Target, the ATP synthase epsilon chain from Cyanobacteriota: MGLSLKVISPDRTVVDAETDEVILPSTTGQLGILTDHAPLMSALETGVLRYRQNNAWQTVALMGGFVEVEANEAIVLVTQAELGSEIDPTKARVELEAAEKHLATVKLEDRQEMIRAKQNVRRARARVQATTAV

Starting binder: GIIENVRLEGVELPFLVIEEEELYKLDKDGKPVDLDDEEFDKFKEAIKKADGILFILDLSKKNSIEEARAFFRQVVRFEKKYPDKLVAILKVKN

Predicted starting complex, target first:
Amino acid sequence: MGLSLKVISPDRTVVDAETDEVILPSTTGQLGILTDHAPLMSALETGVLRYRQNNAWQTVALMGGFVEVEANEAIVLVTQAELGSEIDPTKARVELEAAEKHLATVKLEDRQEMIRAKQNVRRARARVQATTAV
Amino acid sequence: GIIENVRLEGVELPFLVIEEEELYKLDKDGKPVDLDDEEFDKFKEAIKKADGILFILDLSKKNSIEEARAFFRQVVRFEKKYPDKLVAILKVKN
Repeated sequence: MGLSLKVISPDRTVVDAETDEVILPSTTGQLGILTDHAPLMSALETGVLRYRQNNAWQTVALMGGFVEVEANEAIVLVTQAELGSEIDPTKARVELEAAEKHLATVKLEDRQEMIRAKQNVRRARARVQATTAV
Repeated sequence: GIIENVRLEGVELPFLVIEEEELYKLDKDGKPVDLDDEEFDKFKEAIKKADGILFILDLSKKNSIEEARAFFRQVVRFEKKYPDKLVAILKVKN
């Protein structure tokens, strides 16, 4: 008996799996969910969700979301999600370098672009991280 | 939806605040119904005055998965329509 994990974006279910452990990028740090975890609702940061299936870790890059855990079901709702296995690692690293370079060029007085550039770096970093093994 | 100064990443900017109940309605069976194009477009003038959009998700009420999906669907709809605006989600608990 294990934990049912669903990762749901607005237009599709990205993950629908049985697992024995889920690690989530919570706003307070990494949050681990095991079978028979107490009920929980938590915000998620941009980062990497990890879950174990058949003794192998799977990764999902996700953007801002929410998790609800109850009765051995973990339901994760996100604005964007990508399976780590579907991300091209070379392309993701190039995109991270470009995002970091762009951030370095943003003028401090350009407040809106500063925030956008920082968010883009976080997204790009999560995508690179999702391409690597735990 | 009102415009308020919101602190994000250490920066204070004007954001249009949109409450969850402004993003979808429930039909007679309790199922969420997305904003039609006219309802969605009513935010256009307020968004022009703001640097970003802040969506409020109320954790004090129990939402079905369908309601949560509708919320995030509308968030992405605004992101796609207004790609030059910052987007943030604030979760509140009473």

All structures and binding effects were computed, not measured.

## Variant 1: L59M

The binder's loop residue Leu59 packed against target Phe66. What L59M produced was essentially unaltered predicted binding. Methionine lay against target Met41 and Ser42 instead, apparently trading one contact for others of similar worth. Leucine stayed.

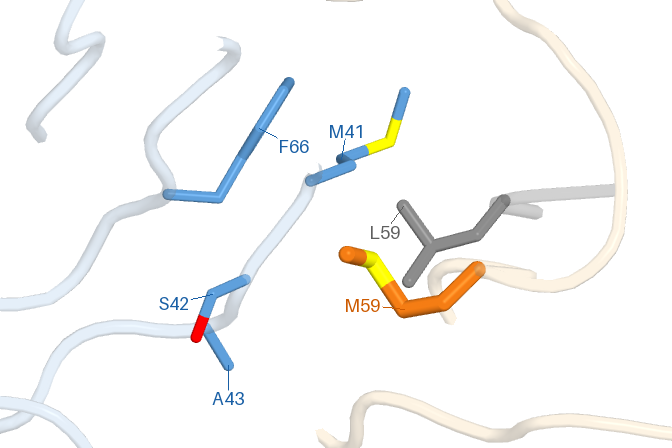
L59M near target Met41, Ser42 and Phe66, with the old side chain gray, the new one orange and target residues blue. Dashes in these pictures mark polar contacts in a single prediction; the description keeps to bonds found in a majority of the models.

## Variant 2: L13I and I65A

Binder Leu13, on a strand, rested on target Arg111, and helical Ile65 on target Ile75. Computationally, the binder carrying L13I and I65A bound less favorably than the running best. No reliable complex emerged, and both were dropped. Earlier branching at 13 or lost hydrophobic bulk at 65 could have been responsible.

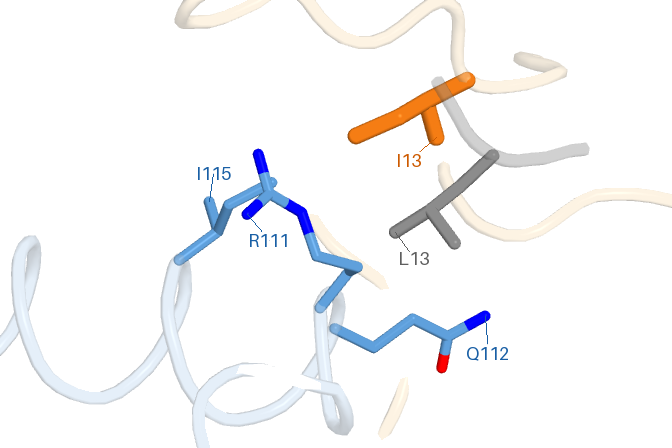
L13I beside target Arg111, Gln112 and Ile115.

## Variant 3: F72Y and V75K

On the binder's second helix, Phe72 contacted target Gly65, Phe66, Leu77 and Thr79, while Val75 grazed Thr79. For F72Y with V75K, the prediction was weakened binding. The binder could not be placed with confidence, and neither was kept. A hydroxyl or a charge may have suited this largely nonpolar patch poorly.

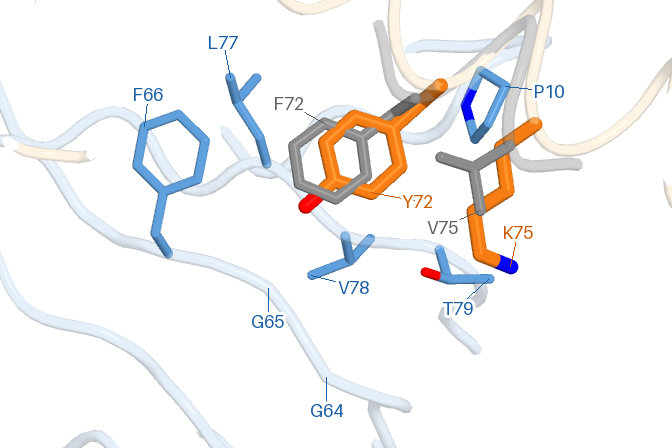
F72Y and V75K near target Gly65, Phe66, Leu77 and Thr79.

## Variant 4: E9D and A88N

Binder loop residue Glu9 touched target Ile115 and formed a salt bridge with Arg122; strand residue Ala88 had no stable contact. With E9D and A88N installed, the binder was predicted to be about equivalent. Asp9 lost the bridge and Asn88 stayed off the target, but a new hydrogen bond from binder Arg69 to target Thr13 perhaps compensated. Neither was adopted.

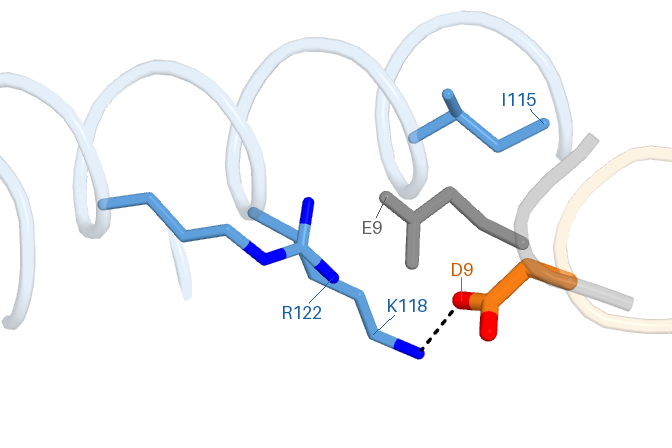
E9D beside target Ile115, Lys118 and Arg122.

## Variant 5: L8I and V76N

Binder strand residue Leu8 lay against target Ile115, and helical Val76 against target Pro10 and Thr79. Given L8I and V76N, predicted binding stayed level. Ile8 preserved its contact, while Asn76 retained only Pro10, seemingly at little net cost. The running best stood.

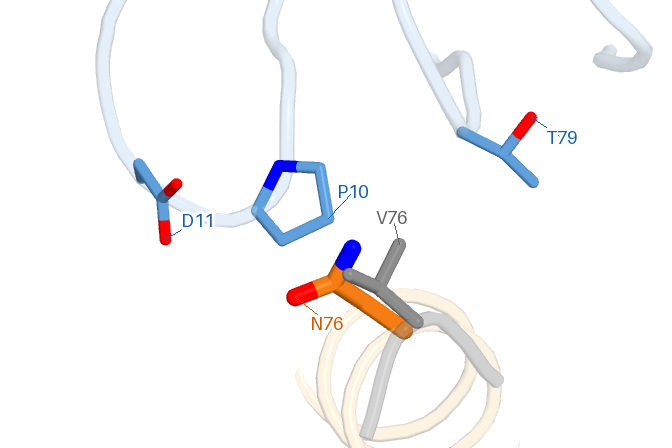
V76N near target Pro10 and Thr79.

## Variant 6: L13Y and V75I

Binder Leu13 contacted target Arg111, and Val75 only brushed target Thr79. What L13Y and V75I produced was weaker predicted binding. The complex was uncertain, and both were discarded. Leu13 had now been replaced in two losing variants, suggesting that its shape mattered, though neither changed it alone.

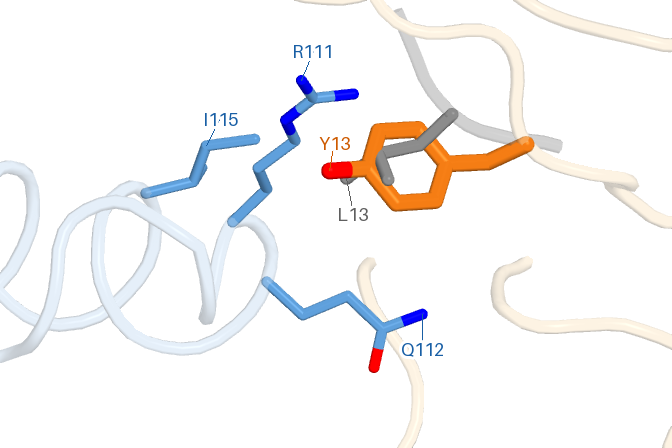
L13Y beside target Arg111, Gln112 and Ile115.

## Variant 7: V11E

Val11, on the binder's second strand, packed against target Arg111 and Ile115. Computationally, the binder carrying V11E bound more favorably than the running best. Glutamate kept both contacts and reached target Met114. Its length and negative charge probably suited this basic helix, although no salt bridge appeared. V11E was carried forward.

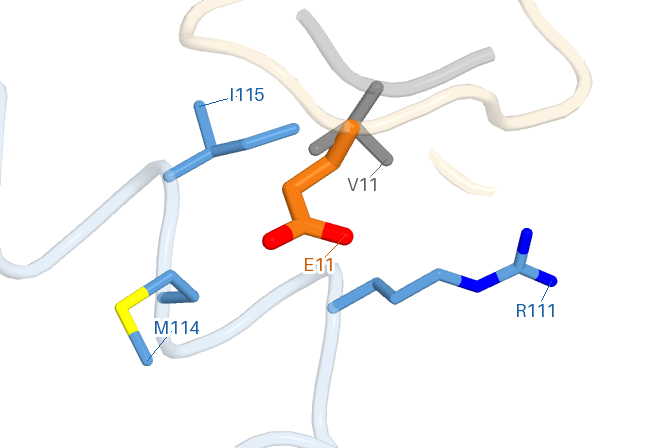
V11E beside target Arg111, Met114 and Ile115.

## Variant 8: E9F and R69E

Binder Glu9 touched target Ile115 and Lys118, bonded to Lys118 through its own backbone, and paired with Arg122. Helical Arg69 rested on target Ile8. For E9F with R69E, the prediction was greatly weakened binding. No dependable complex formed, and both were rejected. Removing the acid facing Arg122, reversing the charge at 69, or both could explain the loss.

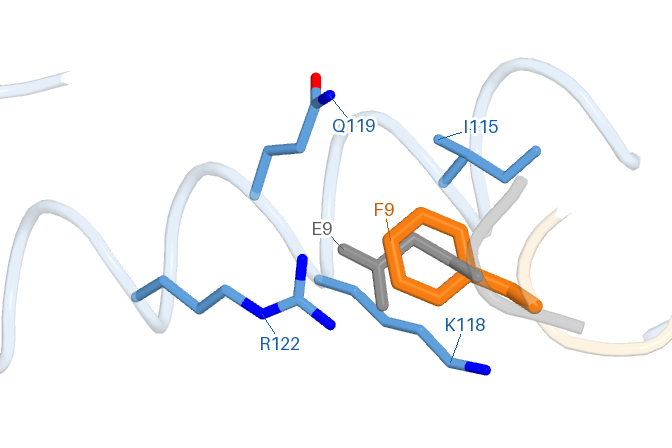
E9F near target Ile115, Lys118 and Arg122.

## Variant 9: R69K

Binder Arg69 lay against target Ile8. With R69K installed, the binder was expected to match the running best. Lysine held the same contact, presumably because it also offered a long aliphatic stem. Arginine remained.

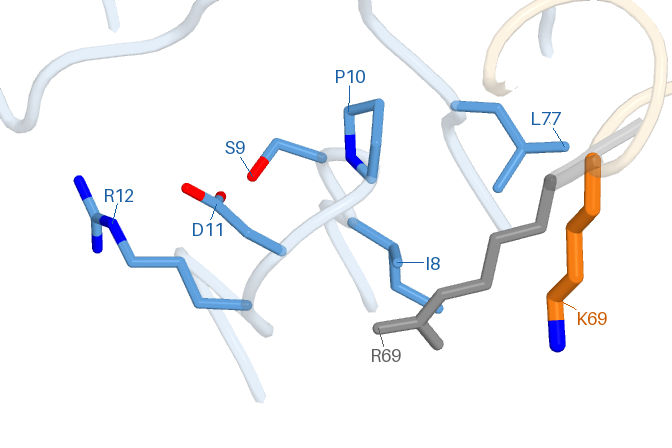
R69K near target Ile8, Ser9 and Pro10.

## Variant 10: E9D and F15W

Binder Glu9 engaged target Ile115, Lys118 and Arg122, while strand residue Phe15 had no lasting contact. Given E9D and F15W, predicted binding rose. Asp9 gave up the packing but kept the Lys118 hydrogen bond and Arg122 salt bridge, and Trp15 grazed Ile115. Binder Leu8 lost its packing on Ile115, while the backbone of binder Val87 bonded to target Gln119. This suggested a small repositioning, attributable to neither substitution alone. Both were kept.

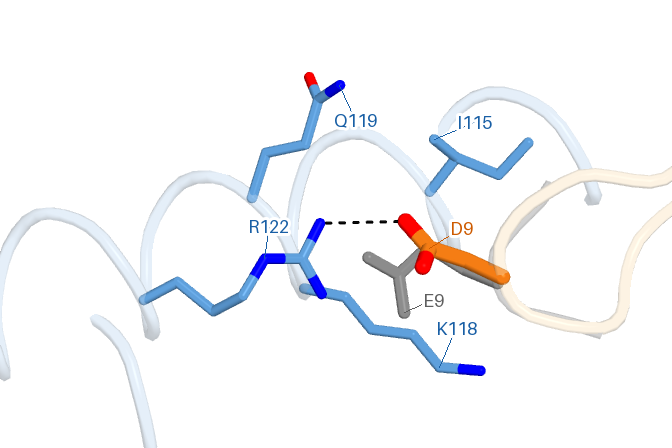
E9D near target Lys118, Gln119 and Arg122.

## Variant 11: K91F

Binder strand residue Lys91 touched target Ala43 and hydrogen-bonded to the backbone of Leu44. What K91F produced was tighter predicted binding. The ring covered target Ala43, Gly65 and Phe66, and burying this nonpolar surface likely outweighed the lost bond. Phe91 joined the running best.

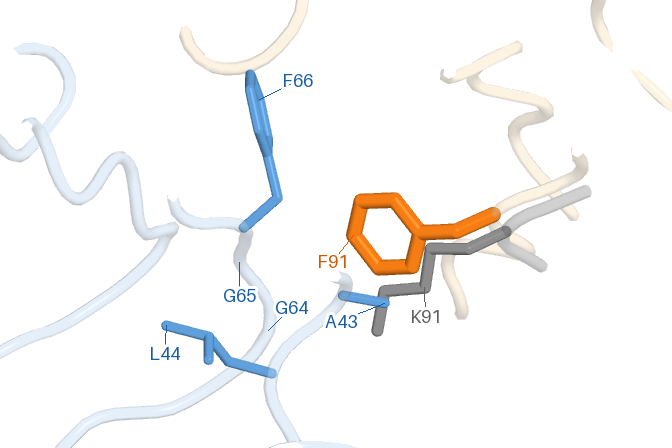
K91F beside target Ala43, Leu44, Gly65 and Phe66.

## Variant 12: V76N

Binder Val76 now only skimmed target Pro10 and Thr79. Computationally, the binder carrying V76N compared favorably with the running best. Asparagine hydrogen-bonded to the Thr79 backbone. Binder Ile65 also reached target Ile8, and binder Arg69 and Lys93 bonded to the backbones of target Arg12 and Met41, respectively. The Thr79 bond had been absent in variant 5, so the benefit probably depended on the surrounding sequence. V76N was retained.

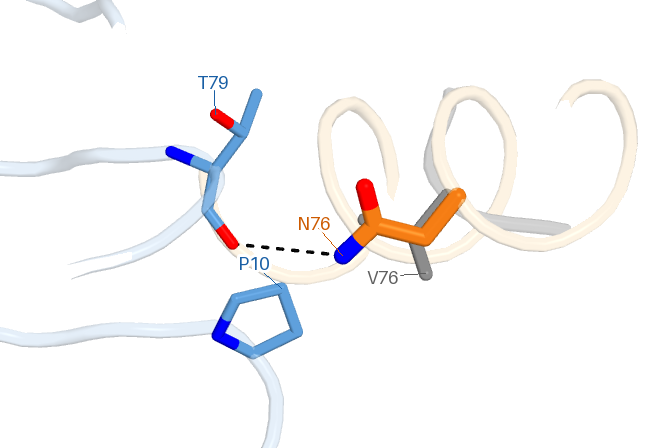
V76N beside target Pro10 and Thr79.

## Variant 13: R69K

Binder Arg69 packed on target Ile8 and by now bonded to the backbones of Ser9 and Arg12. For R69K, the prediction was improved binding. Lysine gave up those bonds and lay against both Ile8 and Pro10. Intervening changes may have enabled this extra packing, which variant 9 lacked. Lys69 was adopted.

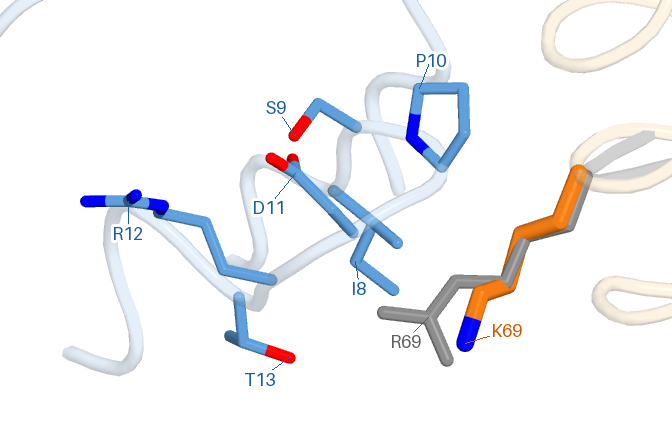
R69K near target Ile8, Ser9, Pro10 and Arg12.

## Variant 14: I2G and N63R

In the binder's loops, Ile2 made no consistent target contact and Asn63 brushed target Glu68. With I2G and N63R installed, the binder was predicted to be superior. Gly2 remained unengaged and Arg63 merely grazed target Phe66, so the contacts did not explain the gain. Both were carried forward.

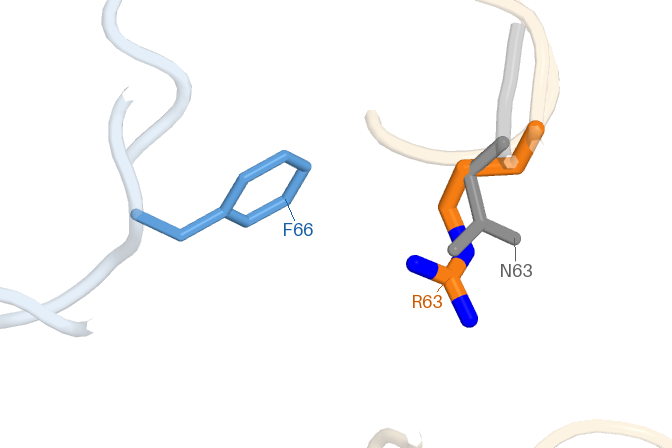
N63R near target Phe66.

## Variant 15: L8E and V87A

Binder Leu8 lightly touched target Ile115, and the backbone of strand residue Val87 bonded to target Gln119. Given L8E and V87A, predicted binding dropped. Glu8 packed on Ile115 and Ala87 kept the bond, but binder Asp9 lost its links to target Lys118 and Arg122, and binder Glu11 left Ile115. Either substitution may have displaced this segment, and neither was kept.

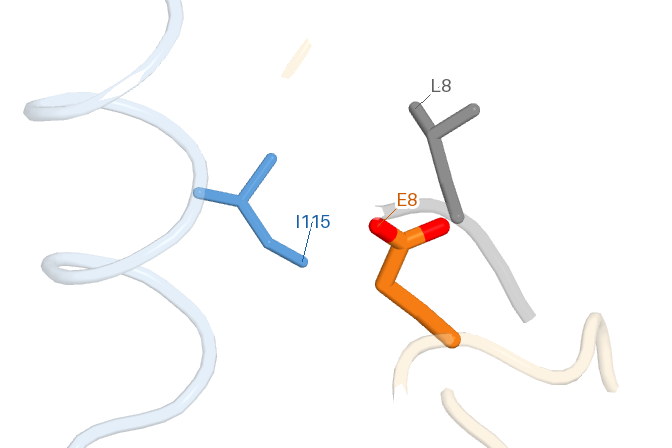
L8E beside target Ile115.

## Variant 16: F91Y

Binder Phe91 covered target Ala43, Gly65 and Phe66. What F91Y produced was effectively unaltered predicted binding. Tyrosine preserved the packing and bonded to the Gly65 backbone, while binder Lys62 formed salt bridges with target Glu68 and Glu70. These exposed polar interactions perhaps only repaid the cost of displacing water. Phe91 stayed.

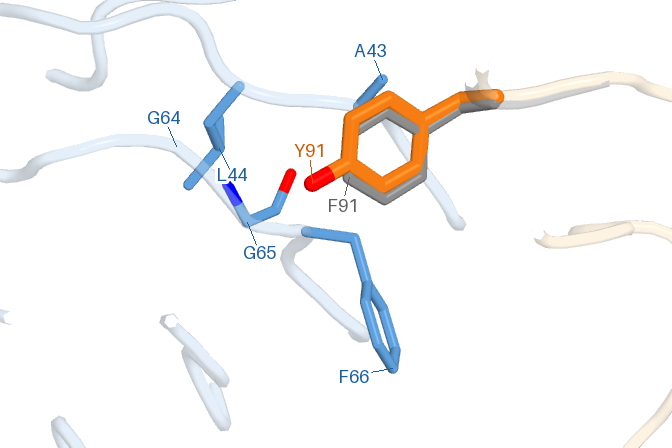
F91Y beside target Ala43, Gly65 and Phe66.

## The final design and what the predictions favored

The overall best was variant 14, carrying I2G, E9D, V11E, F15W, N63R, R69K, V76N and K91F: GGIENVRLDGEELPWLVIEEEELYKLDKDGKPVDLDDEEFDKFKEAIKKADGILFILDLSKKRSIEEAKAFFRQVNRFEKKYPDKLVAILFVKN

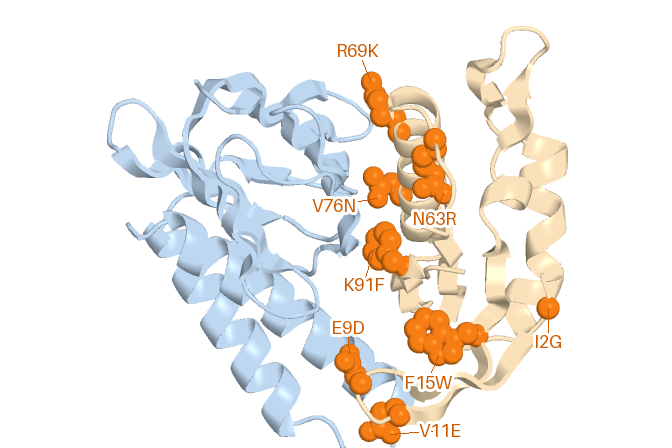
The final complex, with the target pale blue, the binder pale orange and side chains that differ from the start as orange spheres.

This design had a confidently modelled interface and was predicted to bind far better than the start, using two target surfaces.

On the target's strands, the predictions favored nonpolar packing. Binder Phe72 sat centrally, contacting target Pro10, Gly65, Phe66 and Leu77 through Thr79, with binder Leu57, Leu59, Ile65 and Ala68 extending the patch. Position 91 suited an aromatic ring, either phenylalanine or tyrosine. At the rim, Lys69 and Asn76 helped, but only in later backgrounds.

Along the target's basic helix, the predictions favored acids beside aliphatic side chains. Binder Asp9 paired with target Arg122 and binder Glu79 with target Arg123, while binder Glu11, Leu13 and Leu86 packed around target Ile115. The binder's backbone at 9, 12, 51, 83, 84 and 87 supplied hydrogen bonds.

The changes to avoid were seen only in pairs, so individual blame remained uncertain: replacing Leu13, shrinking Ile65, adding polarity at 72 and 75, removing the acid at 9 while placing one at 69, and combining an acid at 8 with a smaller residue at 87.